# Variants of a minibinder against an Alistipes protein

The target is the metanogen output domain-containing protein from Alistipes.

Target sequence: MKSWFRGFEQGIADLQPQQREVLFRACAVNCVHGGPFGLYRSLFEAAEGDLDRFFVKIDELEGVRGESVCAGREYNLCFEACSCALHRAGCVNTPMLCECSRQSVLYVMSEFWPDRKFGVEVRASILRGAYECVLNVRVE

Starting binder sequence: SEELRRRLAELEEELSDMQAAYGIEAAHLLDVMREPAESEDDPEQNEEDYNAYRRVFLKLRAGYDARKAELEEEIAEVREALA

A model of the two together, with the target as the first chain:
């Protein structure tokens, strides 16, 4: 049924990593402003801009947990299901979509703490066969 | 018949969903094709990036056009059978 999307899936697999980053940054910004950004903003305000408190308050969201790996410097975001709308709709099933998730977390962190740099890495992904998606966030 | 009306509703829903998904992804590709200025000091890389995104866009459009034509033909056949 949704095989018509296969050409797109093959095409993004052929992109260079930097080209995928640029494409998925635009996708991620549009996606996160469709709803999730407001949820994160509320947590940021409730945490009064404190990074450690922000990741503790992540647990208040449904389907996601925050973990502190090293207070002030390193955290995990753990999602119970793949958050990509294209994957949930059955249109795309390639692990390349994880770049969209990585870019969305980067975008959110950069918007709330614009004077800091963050690195985000996909540590585990449902699209790669894990039971949950884990995005590692580091203050750089 | 009831079965044919049900099938028609399914086909029309698939077409609608497909058009929405295509519109979203096509817009993203067209956006990145318009913004090669992020590498303004490397015009050869900018051209390569543009062409890479264009190839993705053309693959997306080809799949979309082919499936749309199939759905429209099947919809027309079901509507004729219901007439």
């Amino acid at each position: 049924m949704k095989s018509w999307f296969r050409g797109f899936e093959q095409g993004i697999a052929d992109l260079q990593p930097q080209q995928r980053e640029v494409l998925f940054r635009a996708c991620a910004v549009n996606c996160v402003h469709g709803g999730p950004f407001g949820l994160y903003r509320s947590l940021f305000e409730a945490a009064e801009g404190d990074l450690d408190r922000f990741f503790v308050k992540i647990d208040e969201l449904e389907g996601v947990r925050g973990e502190s790996v090293c207070a002030g410097r390193e955290y995990n975001l753990c999602f119970e299901a793949c958050s990509c709308a294209l994957h949930r709709a059955g249109c795309v099933n390639t692990p390349m979509l994880c770049e969209c998730s990585r870019q969305s977390v980067l975008y959110v962190m950069s918007e709330f703490w614009p004077d800091r740099k963050f690195g985000v890495e996909v540590r585990a992904s449902i699209l790669r066969g894990a039971y949950e998606c884990v995005l590692n966030v580091r203050v750089e | 018949s009831e079965e044919l009306r049900r099938r028609l509703a399914e086909l029309e829903e698939e077409l609608s969903d497909m058009q929405a998904a295509y519109g979203i992804e096509a817009a993203h590709l067209l956006d990145v094709m318009r913004e090669p200025a992020e590498s303004e000091d490397d015009p050869e890389q900018n051209e390569e990036d543009y062409n890479a995104y264009r190839r993705v866009f053309l693959k997306l459009r080809a799949g979309y056009d082919a499936r749309k034509a199939e759905l429209e033909e099947e919809i027309a056949e079901v509507r004729e059978a219901l007439a």

All structures and binding effects here are computed, and would need experiments to confirm them.

## 1. Threonine at position 53

Threonine in place of the binder's Tyr53 is predicted to destabilize the complex. From helix 2, the tyrosine rests against the target's Leu15 and Gln19 and hydrogen-bonds to the Gln19 backbone. Threonine is probably too short to do either, though the variant cannot be placed reliably. The starting binder remains the best design so far.

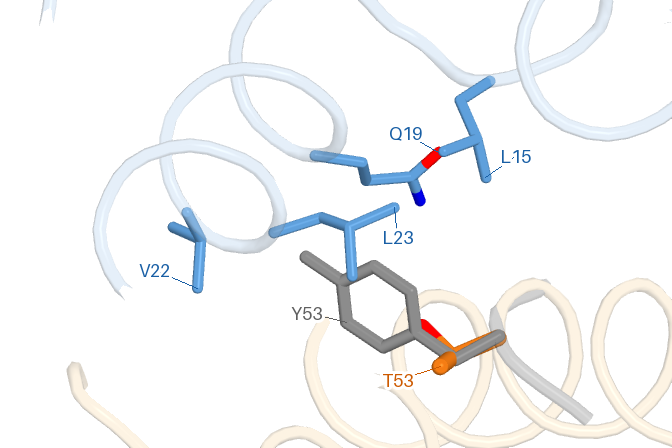
Threonine (orange) in place of Tyr53 (gray), overlaid on the earlier pose, with target Leu15, Gln19, Val22 and Leu23 (blue). The close-ups each come from a single predicted structure, whose polar contacts are dashed; only those that persist from model to model count as bonds in the text.

## 2. Phenylalanine at position 32

Phenylalanine in place of the binder's Val32 is flagged for a predicted loss of affinity. The valine, on helix 1, sits against target Leu23. An aromatic ring may be too bulky there, but the variant's position on the target is uncertain. Valine stays.

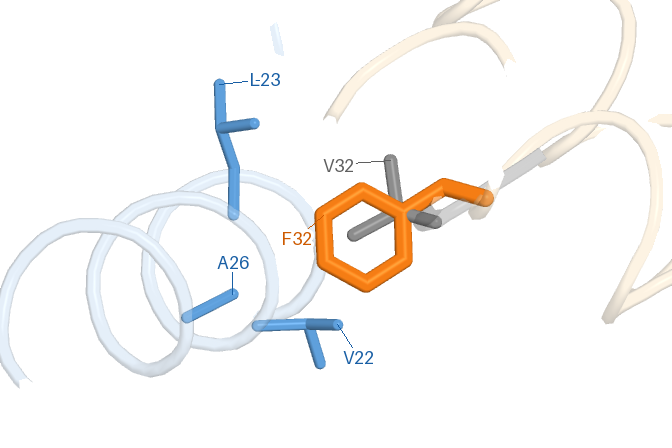
Phenylalanine in place of Val32, with target Val22, Leu23 and Ala26.

## 3. Tryptophan at position 53

With tryptophan in place of Tyr53, the binder is predicted to bind far more loosely. No dependable arrangement of the complex emerges. Tryptophan is also aromatic, but its larger ring system lacks the hydroxyl and may not reproduce tyrosine's fit against target Leu15 and Gln19. The edit is dropped.

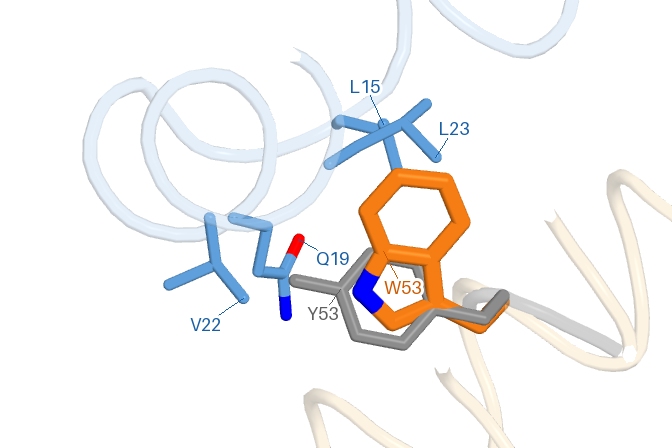
Tryptophan in place of Tyr53, overlaid on the earlier pose, with target Leu15 and Gln19.

## 4. Phenylalanine at position 52

Phenylalanine in place of Ala52 leaves a much weaker binder in the prediction. This helix 2 alanine only grazes target Leu15 and Gln19, but light contact need not mean spare room. Crowding is plausible, although there is no trustworthy structure to show it. Alanine stays.

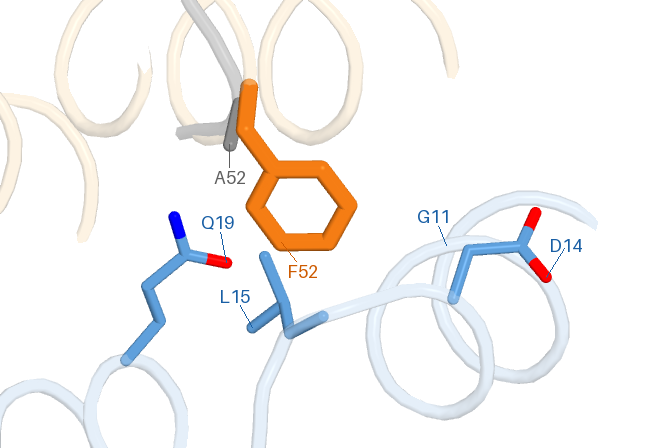
Phenylalanine in place of Ala52, overlaid on the earlier pose, with target Gly11, Asp14, Leu15 and Gln19.

## 5. Glycine at position 28

Glycine in place of His28 in the binder is expected to lower affinity. The histidine lies against target Cys27 and hydrogen-bonds to Asn30, whereas the variant has no well-defined placement. Glycine removes the whole side chain and may also loosen helix 1. It is not kept.

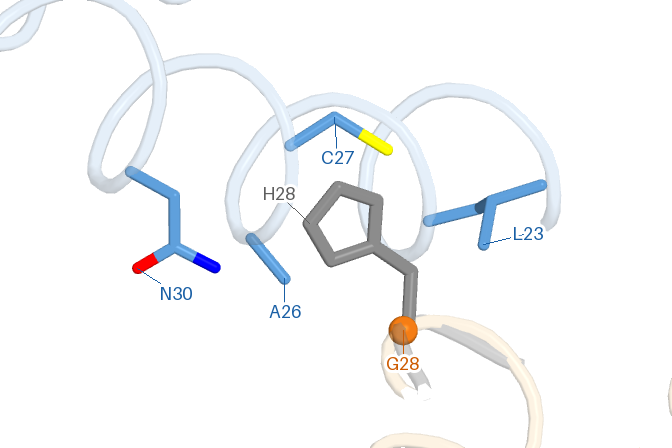
Glycine in place of His28, overlaid on the earlier pose, with target Ala26, Cys27 and Asn30.

## 6. Methionine at position 53

For methionine in place of the binder's Tyr53, predicted affinity declines from the best design so far. How this variant docks is unclear. Methionine could offer target Leu15 a nonpolar surface, but its flexible side chain cannot donate a hydrogen bond to the Gln19 backbone. Tyrosine stays.

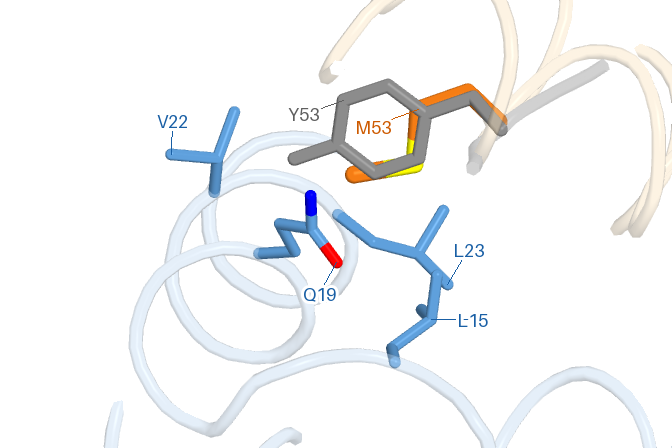
Methionine in place of Tyr53, with target Leu15, Gln19, Val22 and Leu23.

## 7. Lysine at position 60

Lysine in place of the binder's Leu60 leaves the computed stability of the complex about unchanged. The leucine, on helix 2, meets the rings of target Phe5 and Phe8. The variant docks differently, with the lysine making no consistent contact, so the tie does not show that this nonpolar patch accepts a charge. Leucine is retained.

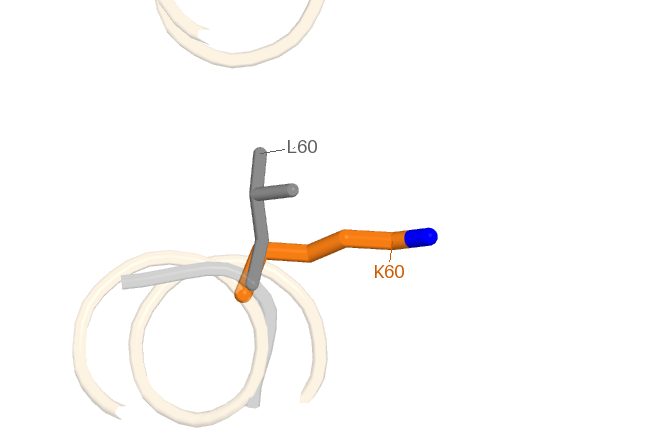
Lysine in place of Leu60, with the old binder overlaid on the new pose and no target residue near enough to draw.

## 8. Valine at position 49

Valine in place of the binder's Asp49 points to a loss of affinity in the prediction. The aspartate, on helix 2, hydrogen-bonds to target Gln19. Valine's side chain cannot, which may explain the loss, though its binding geometry is unresolved. The edit is set aside.

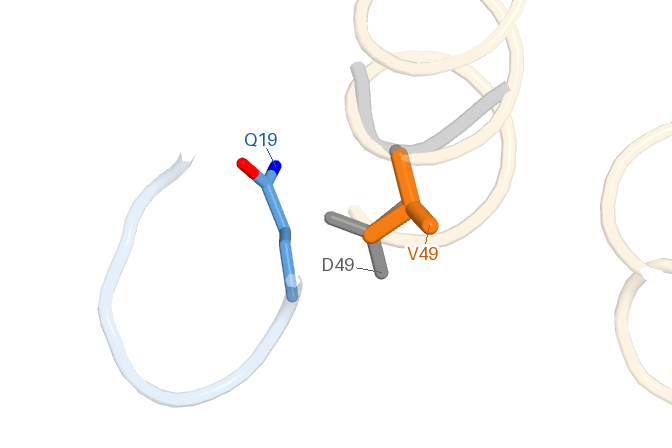
Valine in place of Asp49, overlaid on the earlier pose, with target Gln19.

## 9. Isoleucine at position 29

With isoleucine in place of Leu29, the binder is predicted to hold the target more loosely. The leucine reaches from helix 1 to target Phe8 and Leu23. Isoleucine has the same size but branches nearer the backbone, suggesting that shape matters, although the variant cannot be positioned with confidence. Leucine stays.

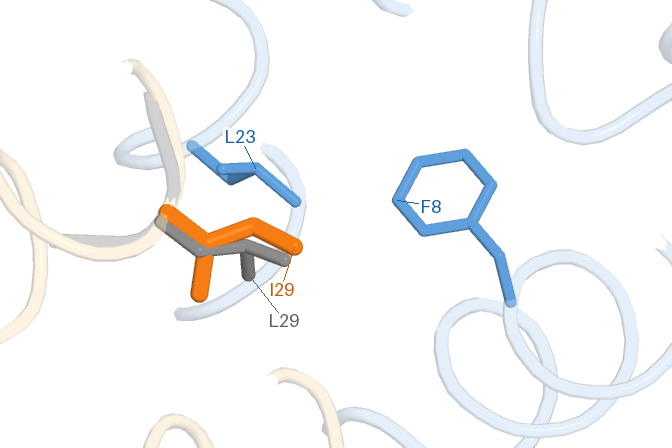
Isoleucine in place of Leu29, overlaid on the earlier pose, with target Phe8 and Leu23.

## 10. Tyrosine at position 56

Tyrosine in place of Val56 leaves a binder predicted to be about equally good. The compact valine on helix 2 nestles against target Phe8, Gly11 and Leu15. The variant sits differently, and its tyrosine has no lasting contact with the target. The contacts do not explain the tie, and valine is retained.

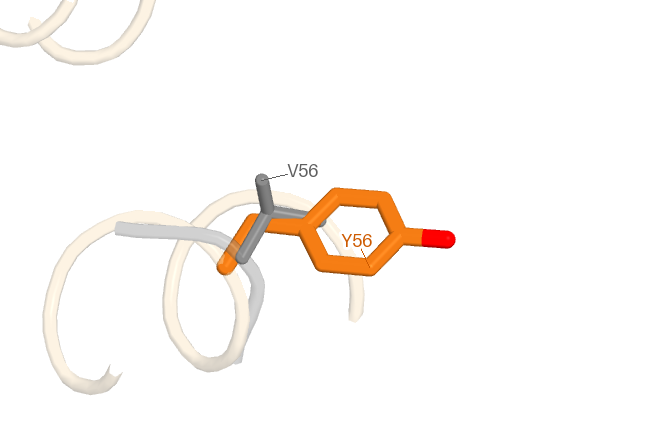
Tyrosine in place of Val56, with the old binder overlaid on the new pose and no target residue near enough to draw.

## 11. Phenylalanine at position 25

Phenylalanine in place of Glu25 in the binder is expected to raise affinity. The glutamate on helix 1 lies among target Phe5, Phe8 and Leu86, nonpolar neighbours that offer little to a charged group. Phenylalanine keeps those contacts and adds target Cys27, probably because a hydrophobic ring fills this site with less cost in shedding water. This variant becomes the best design so far.

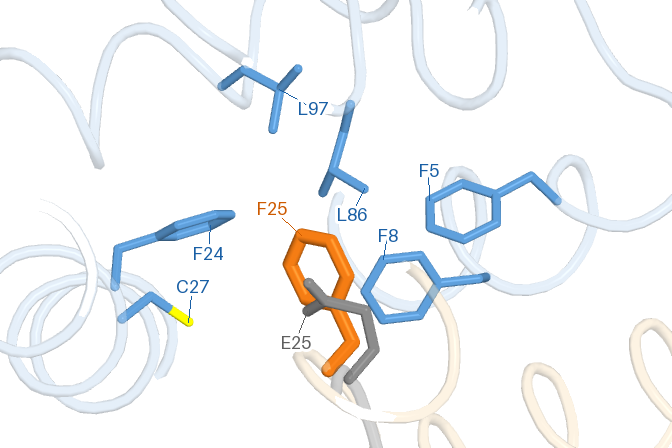
Phenylalanine in place of Glu25, with target Phe5, Phe8, Phe24, Cys27 and Leu86.

## 12. Leucine at position 53

For leucine in place of Tyr53, in the binder now carrying Phe25, predicted affinity declines steeply. The variant finds no reliable placement. Leucine has neither ring nor hydroxyl, and Phe25 apparently cannot make up for tyrosine's hold on target Leu15 and Gln19. The edit is dropped.

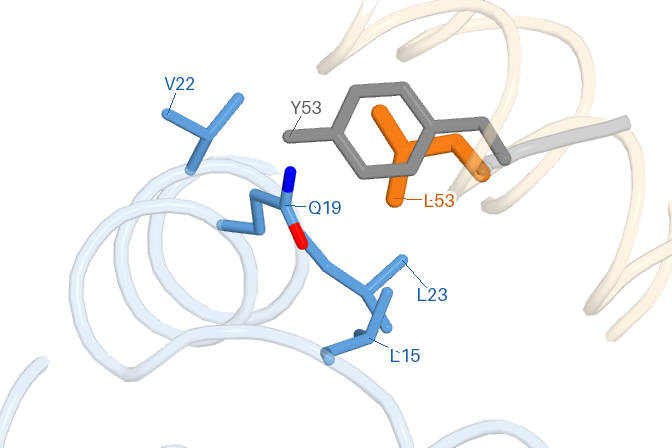
Leucine in place of Tyr53, with target Leu15, Gln19, Val22 and Leu23.

## 13. Alanine at position 28

Alanine in place of the binder's His28 is predicted to stabilize the complex greatly. In the Phe25 design, histidine touches target Cys27 and Asn30 without its earlier hydrogen bond. Alanine sits against target Ala26 and Cys27. Binder Ile24 gains a backbone hydrogen bond to target Asn30 and contact with Cys31, binder Ala21 trades target Trp4 for Ala85, and binder Phe25 loses target Phe5.

A smaller side chain seems to let helix 1 settle against this target helix. Unlike glycine, which was tried before Phe25 was present, alanine keeps a methyl group for packing and favors a helix. This variant becomes the best design so far.

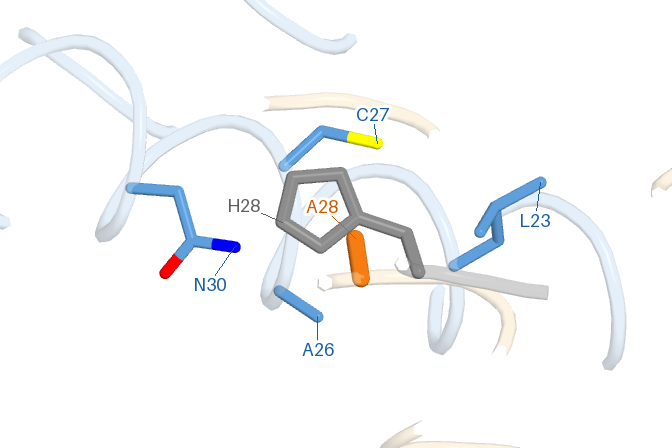
Alanine in place of His28, with target Leu23, Ala26, Cys27 and Asn30.

## 14. Leucine at position 53, alongside Ala28

Leucine in place of Tyr53, in the binder with Phe25 and Ala28, is flagged for a large predicted loss of affinity. Leucine still touches target Leu15 but loses the packing and backbone hydrogen bond with Gln19. Binder Asp49 gains packing against that glutamine, yet binder Ile24 loses its hydrogen bond to target Asn30, and binder Val32 parts from target Leu23. Tyrosine thus appears to help seat both helices, and it stays.

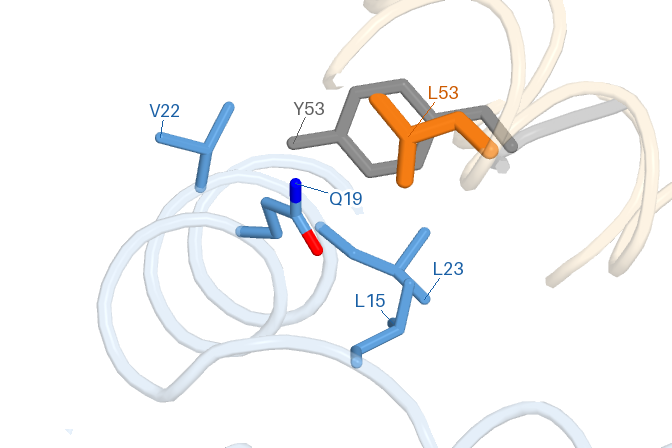
Leucine in place of Tyr53, shown with target Leu15, Gln19, Val22 and Leu23.

## 15. Alanine at position 32

With alanine in place of Val32, the binder is predicted to bind more loosely. Valine now contacts target Val22 and Leu23, whereas alanine only brushes Val22. Binder Leu29 gains target Phe8, but the hydrogen bond from binder Ile24 to target Asn30 disappears. Since phenylalanine also fares worse here, an intermediate size seems to fit. Valine stays.

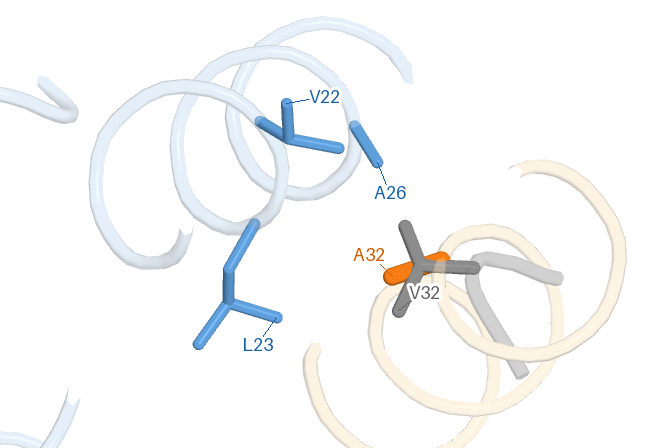
Alanine in place of Val32, with target Val22, Leu23 and Ala26.

## 16. Glycine at position 59

Glycine in place of Lys59 leaves a binder predicted to be stronger. This helix 2 lysine forms a salt bridge with target Asp14 in the starting design, but by now only leans on Gly7. Glycine hardly reaches target Gly7 and Phe8, while binder Val56 gains target Ile12 and binder Leu60 gains target Leu86. Removing the long side chain may let those neighbours approach more closely. The edit is kept.

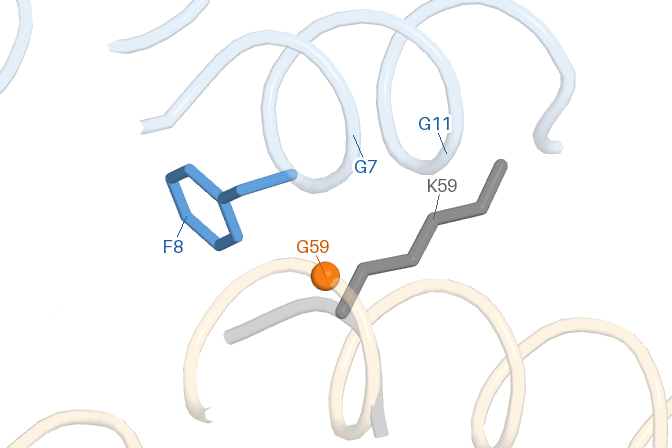
Glycine in place of Lys59, with target Gly7, Phe8 and Gly11.

## The best design overall

Variant 16 ranks highest, combining Phe25, Ala28 and Gly59. It is predicted to bind far better than the starting design, with a confidently modelled interface.

Final binder sequence: SEELRRRLAELEEELSDMQAAYGIFAAALLDVMREPAESEDDPEQNEEDYNAYRRVFLGLRAGYDARKAELEEEIAEVREALA

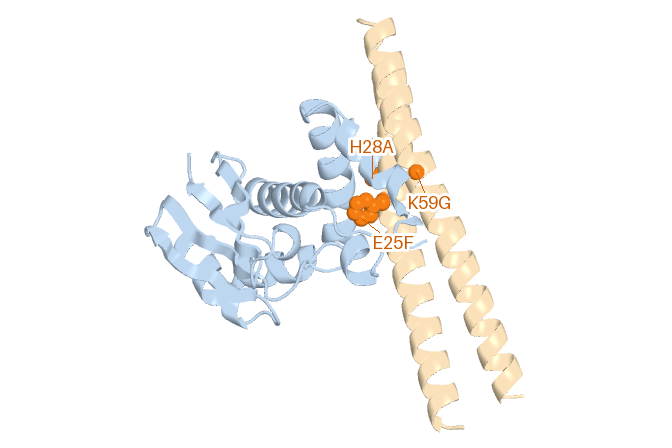
The final complex, with the target pale blue, the binder pale orange and the edits at positions 25, 28 and 59 as orange spheres.

## What this target wants from a binder

On binder helix 1, the predictions favor a hydrophobic ring over a charge at position 25, which ends up against target Phe24, Cys27, Cys84 and Leu86. They favor alanine at 28, facing target Ala26 and Cys27, with leucine at 29 and valine at 32 covering target Leu23. In this arrangement, the backbone of binder Ile24 hydrogen-bonds to target Asn30.

On helix 2, the clearest preference is tyrosine at 53, which joins binder Asp49 in hydrogen-bonding to target Gln19. Glycine is favored over lysine at 59. Binder Val56 and Leu60 cover the nonpolar surface around target Phe8, though their replacements tie in different poses, so neither is shown to be essential.

The predictions argue against replacing binder Tyr53, adding a bulky ring at 32 or 52, or trimming to alanine at 32. They also disfavor glycine at 28, isoleucine at 29 and a nonpolar valine at 49.